# Fitting an antibody Fv to a Tenacibaculum HTH protein

A protein surface that mixes charged side chains, hydrophobic groups and exposed backbone poses an awkward chemical problem. A binder has to cover the nonpolar parts while replacing the water it strips from the polar ones. The site studied here, on an HTH crp-type domain-containing protein from an unclassified Tenacibaculum, presented this mixture across helices, strands and loops.

Target sequence: MDKRLFEYLKLYTQKKNTNVIKLSHNELSKEIGTTREVISKILKQFELSGIVKLQFKQIELCKTDAYLE

Starting antibody Fv: VH: EVQLLESGGGVVQPGGSLRLSCAASGFTVSDSIMNWVRQAPGRGLEWVSAIMDYSDQAYYADSVKGRFTISRDNSKNTLYLQMNSLRAEDTAVYYCAKDVELGPGGISYYHMDYWGQGTLVTVSS VL: DIVMTQSPLSLPVTPGEPASISCRSSQSLRISVGINSLDWYLQKPGQSPQLLIYLARNRVSGVPDRFSGSGSGTDFTLKISRVEAEDVGVYYCMQDLRAPVTFGQGTRLEIK

This is the structural model for those sequences.
Amino acid sequence: MDKRLFEYLKLYTQKKNTNVIKLSHNELSKEIGTTREVISKILKQFELSGIVKLQFKQIELCKTDAYLE
Amino acid sequence: EVQLLESGGGVVQPGGSLRLSCAASGFTVSDSIMNWVRQAPGRGLEWVSAIMDYSDQAYYADSVKGRFTISRDNSKNTLYLQMNSLRAEDTAVYYCAKDVELGPGGISYYHMDYWGQGTLVTVSS
Amino acid sequence: DIVMTQSPLSLPVTPGEPASISCRSSQSLRISVGINSLDWYLQKPGQSPQLLIYLARNRVSGVPDRFSGSGSGTDFTLKISRVEAEDVGVYYCMQDLRAPVTFGQGTRLEIK
Repeated sequence: MDKRLFEYLKLYTQKKNTNVIKLSHNELSKEIGTTREVISKILKQFELSGIVKLQFKQIELCKTDAYLE
Repeated sequence: EVQLLESGGGVVQPGGSLRLSCAASGFTVSDSIMNWVRQAPGRGLEWVSAIMDYSDQAYYADSVKGRFTISRDNSKNTLYLQMNSLRAEDTAVYYCAKDVELGPGGISYYHMDYWGQGTLVTVSS
Repeated sequence: DIVMTQSPLSLPVTPGEPASISCRSSQSLRISVGINSLDWYLQKPGQSPQLLIYLARNRVSGVPDRFSGSGSGTDFTLKISRVEAEDVGVYYCMQDLRAPVTFGQGTRLEIK
């Protein structure tokens, strides 16, 4: 689940040529195929790990090389 | 059906405190971005504060930072605005507003679409 | 802060005539191609604000098609093709690209 969300965020930033994701947690849950609660939990873990910053109505992807294995 | 009902407005002296409530029904308040927006008599809209849908991260207008605190009580499904050190310029109708997610092409963005009817706060000597 | 500037601030209109309201932002509101973080609200007399147009040009369900939004970047326009009596009120543009969320000053539309 974590790896799927990360790869989605990475693909999004590459496609949009930006490190800022302006999708809601509910929209991300639909794209990943899980609940909004699970998405929010994973994103909080990503924030604590420095992978993202959770900002006003947006997510900033800070590390693009996570989960490269 | 989404409904928002503000309460707790009234007359208070400068320097006083007041807590506004916004009772929500038809949705879970912790699942949505919630806002306070105010309107002084005869004036335009001024956004006051918001609390995020994924955490208790809150944002404030500069005019209220350090004096106002947005919060919610999930057991009561209620949004609050604690207002301290009130000033005459805080006199306004206070609305709570819920964001919805709308967007073209199946991608959604946040927009304030549900508003309560407001509660009047008057700060007067 | 992103400053939102509306013009005109007062707009008397003859029923059946078109109306146009301008909104300029001090910074670009563009999120991506064709997507701008600019919403339009109507506050009818004695009522709470209601969302009319989101992302510069998308009508909320139930909003008549005589309302249209356009523009991008820093310059946006709300048009009413034929004003009706029920359109009276104050129109606000709003950005939420960055906190603090900011509104324009409002445009009061009245029937003359």

All structures were predicted, and every outcome came from comparing modelled interfaces rather than from measurement. Each candidate was built on the working design, the best one so far, and judged against it. Binder residues carry the prefix VH or VL and are numbered sequentially along each chain, not by an antibody scheme. Residues without a prefix belong to the target.

## Around K57, F56 and K22

The first candidate carried VH I33Q, in CDR-H1, where the isoleucine rested against K57. It underperformed in silico. The glutamine hardly reached the lysine, which suggested that a branched hydrocarbon was the better partner for the nonpolar stem of that side chain.

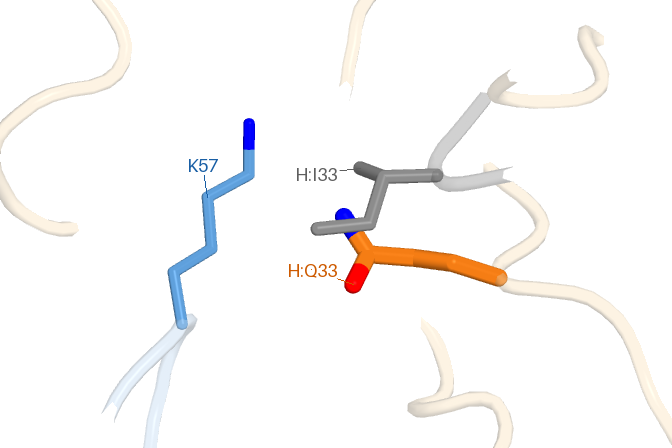
VH I33Q is shown beside K57, with the old side chain in gray, the new one in orange and the target in blue. Each close-up shows one of several predicted models, with close polar atoms joined by dashes; the discussion ignores those that don't recur across predictions.

In CDR-H2, VH Y59R replaced a tyrosine that lay against F56 and hydrogen-bonded to its backbone. This candidate was predicted to bind worse. Arginine kept contact with F56 but lost the hydrogen bond. Although rich in donors, its flexible side chain apparently did not place one where the rigid ring had held its hydroxyl.

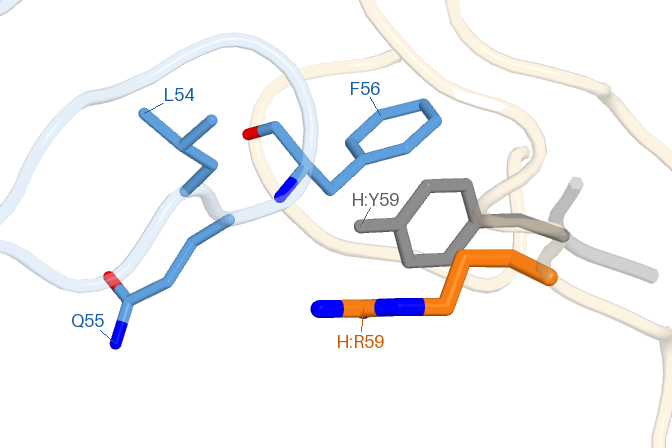
VH Y59R is shown with target residues L54, Q55 and F56.

VL I31T altered a CDR-L1 isoleucine that leaned on K22. Predicted binding was about the same, and the change was not kept. Threonine still touched K22, so a smaller, more polar branched residue seemed adequate for this contact.

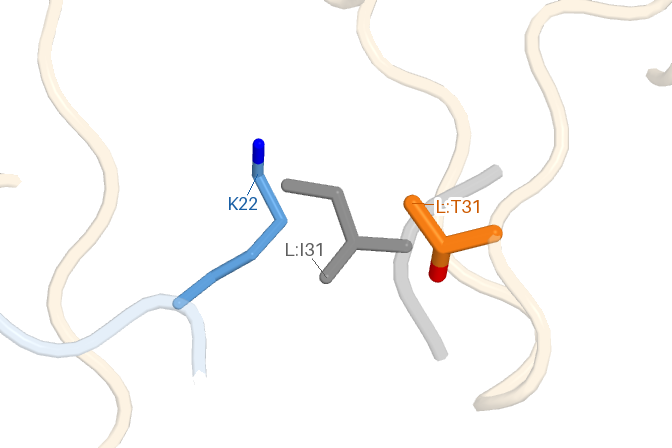
VL I31T is shown next to K22 of the target.

The change VH D99N, in CDR-H3, removed the charge from an aspartate that formed a salt bridge with K57. The result underperformed the working design in silico. Asparagine only grazed the lysine. Because the two side chains are almost the same size, the loss of charge pairing was the likely cause, even with VL D96 available as another acidic partner for K57.

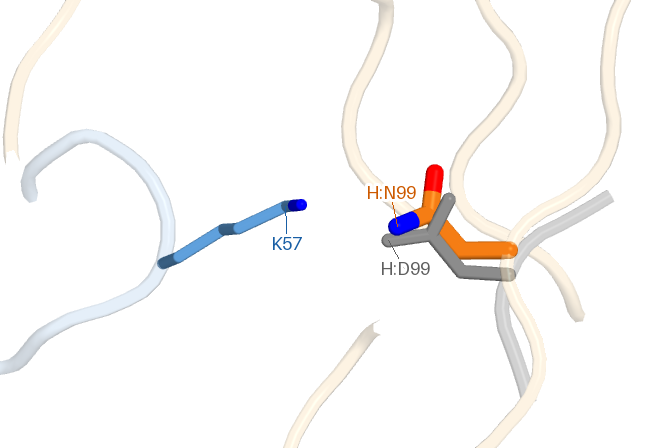
VH D99N is shown with K57 of the target.

## The F56 patch and the flank of CDR-H3

One candidate combined VH Y59F + VH Y110I + VL A99L. VH Y59 contacted F56 and bonded to its backbone, VH Y110 in CDR-H3 lay across S24 and K57, and VL A99 in CDR-L3 touched F56. The combination was predicted to bind far worse. No reliable arrangement of the complex emerged, so its contacts could not be read. Phenylalanine lacks the bonding hydroxyl and leucine might have crowded F56, but the damage could not be assigned to any one change.

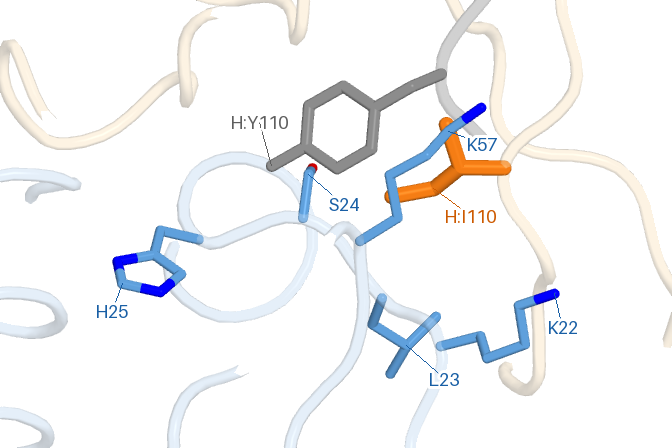
VH Y110I is shown with target residues K22, L23, S24, H25 and K57.

VH Y59Q put an amide in place of the tyrosine that both touched F56 and bonded to its main chain. In silico, the candidate underperformed. Glutamine, like arginine, reached F56 without making the hydrogen bond, suggesting that polarity was not enough without suitable geometry.

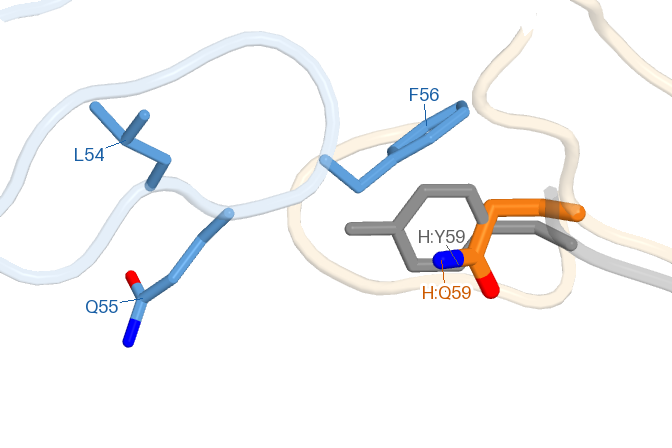
VH Y59Q is shown alongside target residues L54, Q55 and F56.

With VH Y59M, the same tyrosine beside F56 gave way to a flexible, nonpolar side chain. This version was also predicted to bind worse. Methionine settled against F56 but offered no donor to its backbone. Three chemically different replacements had now kept the contact and lost the bond, pointing to the value of the hydroxyl, the ring that positioned it, or both.

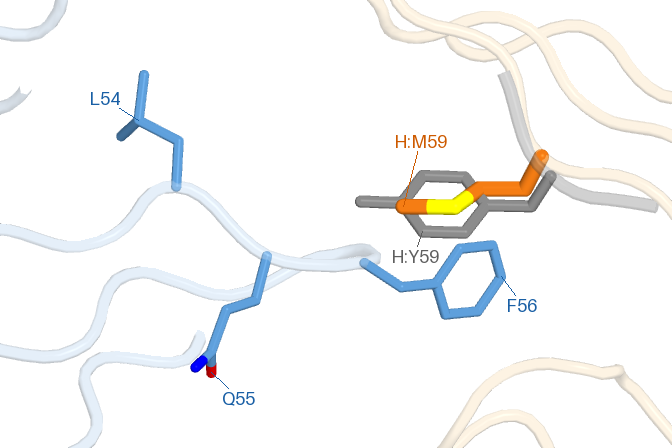
VH Y59M is shown near target residues L54, Q55 and F56.

VH S108I enlarged a CDR-H3 serine that only brushed K22, L23 and E27. The candidate roughly matched the working design in silico and was set aside. Isoleucine pressed against E27, but a hydrocarbon beside a charged residue probably offered little net benefit.

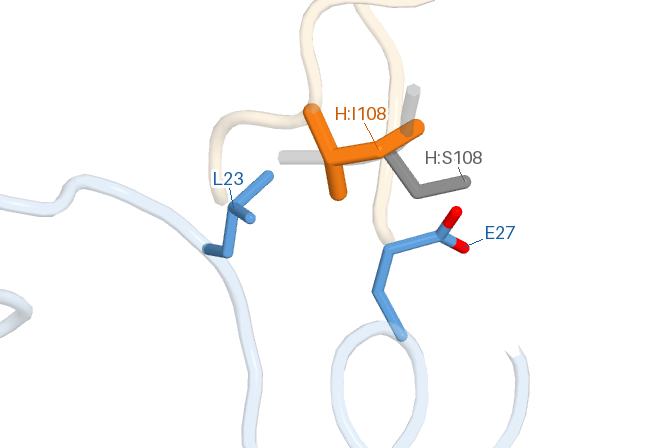
VH S108I is shown with L23 and E27 of the target.

## Around S24, H25 and R36

The next candidate carried VH D31T + VH Y54N + VL A99P. VH D31, in CDR-H1, formed a salt bridge with R36 but sat near the like charge of E37. VH Y54, in CDR-H2, contacted H25 and L54 and bonded to the backbone of Q55, while VL A99 touched F56. Predicted binding was essentially unchanged, and the working design stayed as it was.

VH T31 still touched R36, with neither the salt bridge nor the nearby repulsion. VH N54 hydrogen-bonded to H25 and contacted S40, and VL P99 remained against F56. Gains and losses may have cancelled, or each change may have mattered little.

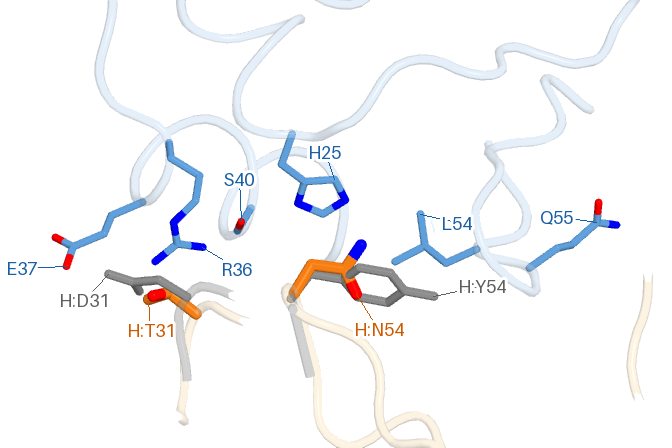
VH Y54N + VH D31T are shown with target residues H25, R36, E37, S40, L54 and Q55.

VH Y54H + VH Y59S + VH I107L replaced the tyrosines bonded to the backbones of Q55 and F56, along with a CDR-H3 isoleucine that skimmed L23 and E27. Together they underperformed in silico. VH H54 lay against R36 and hydrogen-bonded to it, VH S59 scarcely reached F56, and VH L107 found no lasting contact. Losing VH Y59 was a plausible cause, given the earlier single changes, though the other two may have contributed.

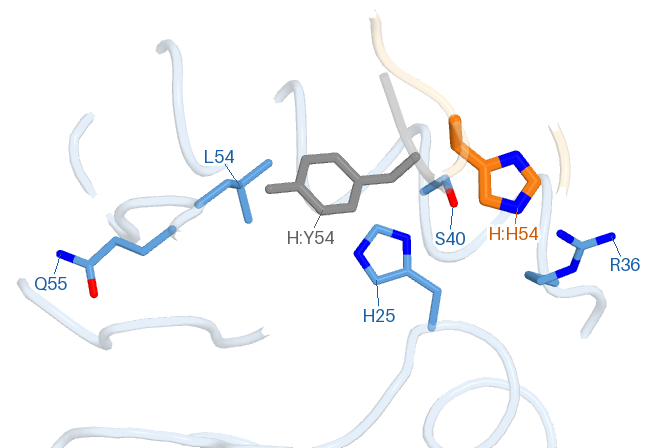
VH Y54H is shown among target residues H25, R36, S40, L54 and Q55.

VH Y110N exchanged the ring that covered S24 and K57 for a short amide. The candidate was predicted to bind about as well as the working design and was not adopted. Asparagine retained only the K57 contact, implying that neither the ring nor its contact with S24 was essential.

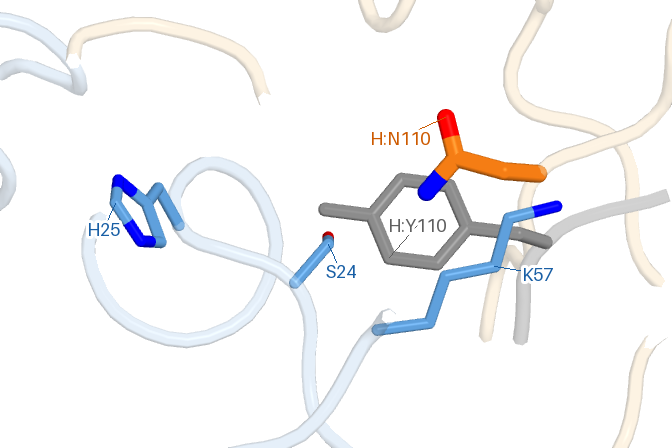
VH Y110N is shown with target residues S24, H25 and K57.

VH D53E added one methylene to a CDR-H2 aspartate whose own backbone hydrogen-bonded to R36. This candidate outperformed the starting Fv in silico and became the working design. The glutamate lay against H25, and the bond to R36 was gone. Since the charge was unchanged, the benefit probably came from the longer reach.

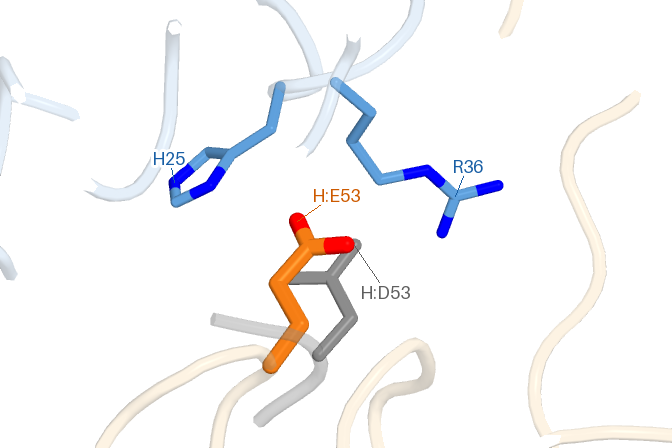
VH D53E is shown with H25 and R36 of the target.

## Along the CDR-H3 loop

On the design carrying VH E53, VH S108T added a methyl group to a serine that now made only glancing contact with S24 and E27. The new candidate was predicted to bind better, and the change was carried forward. Threonine nestled against L23 and S24 and hydrogen-bonded to the S24 backbone, while its own main chain bonded to that of K22.

Branching at the beta carbon favors an extended backbone, which may have helped the two loops align. Isoleucine is also beta-branched but lacks a hydroxyl, and it had brought no gain, although it was tried before VH D53E was present.

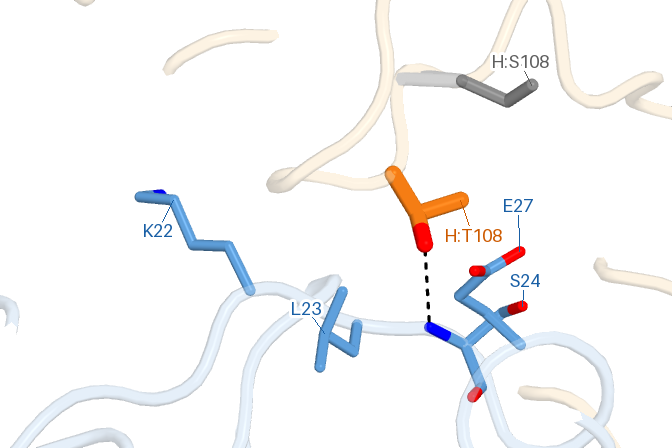
VH S108T is shown with target residues K22, L23, S24 and E27, with the old binder laid onto the new pose.

VH Y54N + VH G103F + VH I107S came next. In the working design, VH Y54 now rested on R36 and S40, VH G103 in CDR-H3 had no stable partner, and VH I107 touched K22. The combination outperformed that design in silico and replaced it.

VH F103 covered L23 and E27, VH S107 hydrogen-bonded to Y12, and VH N54 lay only loosely near H25, R36 and S40. Elsewhere, the backbone of VH G105 gained a bond to K16, and VL I31 regained contact with K22. Bonds from VH Q57 to the L54 backbone and from the VH G106 backbone to Y12 disappeared. A broader CDR-H3 footprint was a reasonable explanation, but none of the three changes was tested alone.

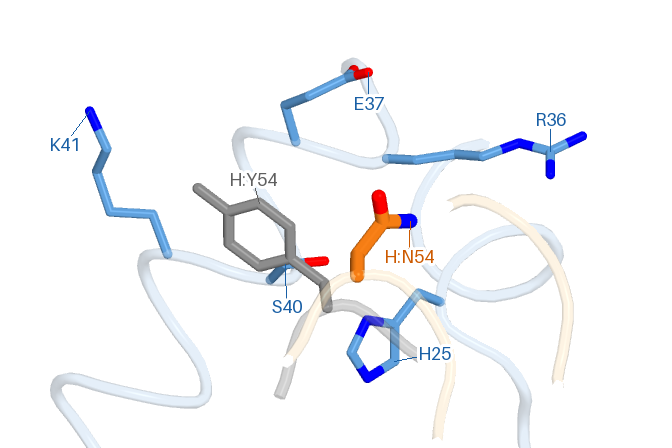
VH Y54N is shown with target residues H25, R36, E37, S40 and K41.

VH Y110F removed the hydroxyl from the tyrosine lying over S24 and K57. In silico the candidate was about level with the working design, so tyrosine stayed. Phenylalanine kept both contacts, and VH Q57 recovered its bond to the L54 backbone. The hydroxyl appeared dispensable, consistent with the earlier tolerance of asparagine.

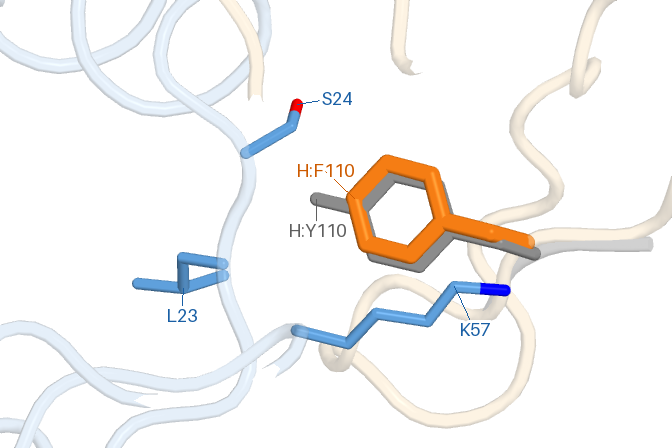
VH Y110F is shown beside target residues L23, S24 and K57.

## The whole interface

The best design overall carried VH D53E + VH Y54N + VH G103F + VH I107S + VH S108T, with VL unchanged. It was predicted to bind far better than the starting Fv, and its interface was modelled with confidence.

Final sequence: VH: EVQLLESGGGVVQPGGSLRLSCAASGFTVSDSIMNWVRQAPGRGLEWVSAIMENSDQAYYADSVKGRFTISRDNSKNTLYLQMNSLRAEDTAVYYCAKDVELFPGGSTYYHMDYWGQGTLVTVSS VL: DIVMTQSPLSLPVTPGEPASISCRSSQSLRISVGINSLDWYLQKPGQSPQLLIYLARNRVSGVPDRFSGSGSGTDFTLKISRVEAEDVGVYYCMQDLRAPVTFGQGTRLEIK

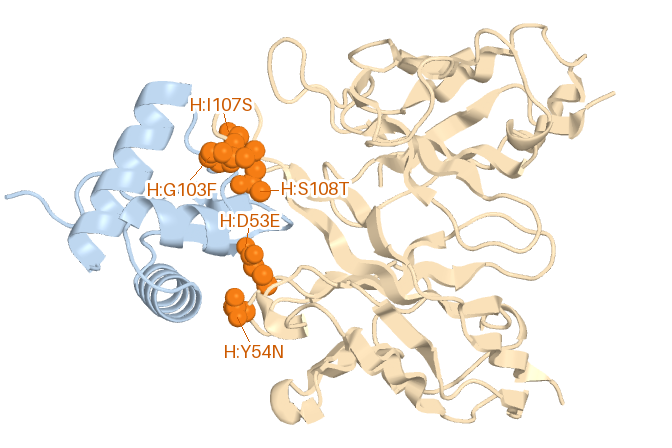
The final complex is shown with the target in pale blue, the binder in pale orange and the side chains that differ from the start as orange spheres.

The predictions favored a binder anchored on F56 and K57. The lysine was best served by an acid at VH 99 and a nonpolar side chain at VH 33, with VL D96 supplying another, untested salt bridge. F56 called for tyrosine at VH 59, which offered both packing and a backbone hydrogen bond, with VH M52, VL A99 and VL V101 also gathered around it.

Beyond that anchor, the models preferred the reach of glutamate at VH 53 toward H25, and threonine at VH 108 along the backbone from K22 to S24. Phenylalanine at VH 103, serine at VH 107 and asparagine at VH 54 were favored as a set, while VH 110 and VL 31 tolerated the single changes tried. By these predictions, the things to avoid were neutralizing VH D99, putting a polar amide at VH 33 and replacing VH Y59, above all in the combination VH Y59F + VH Y110I + VL A99L.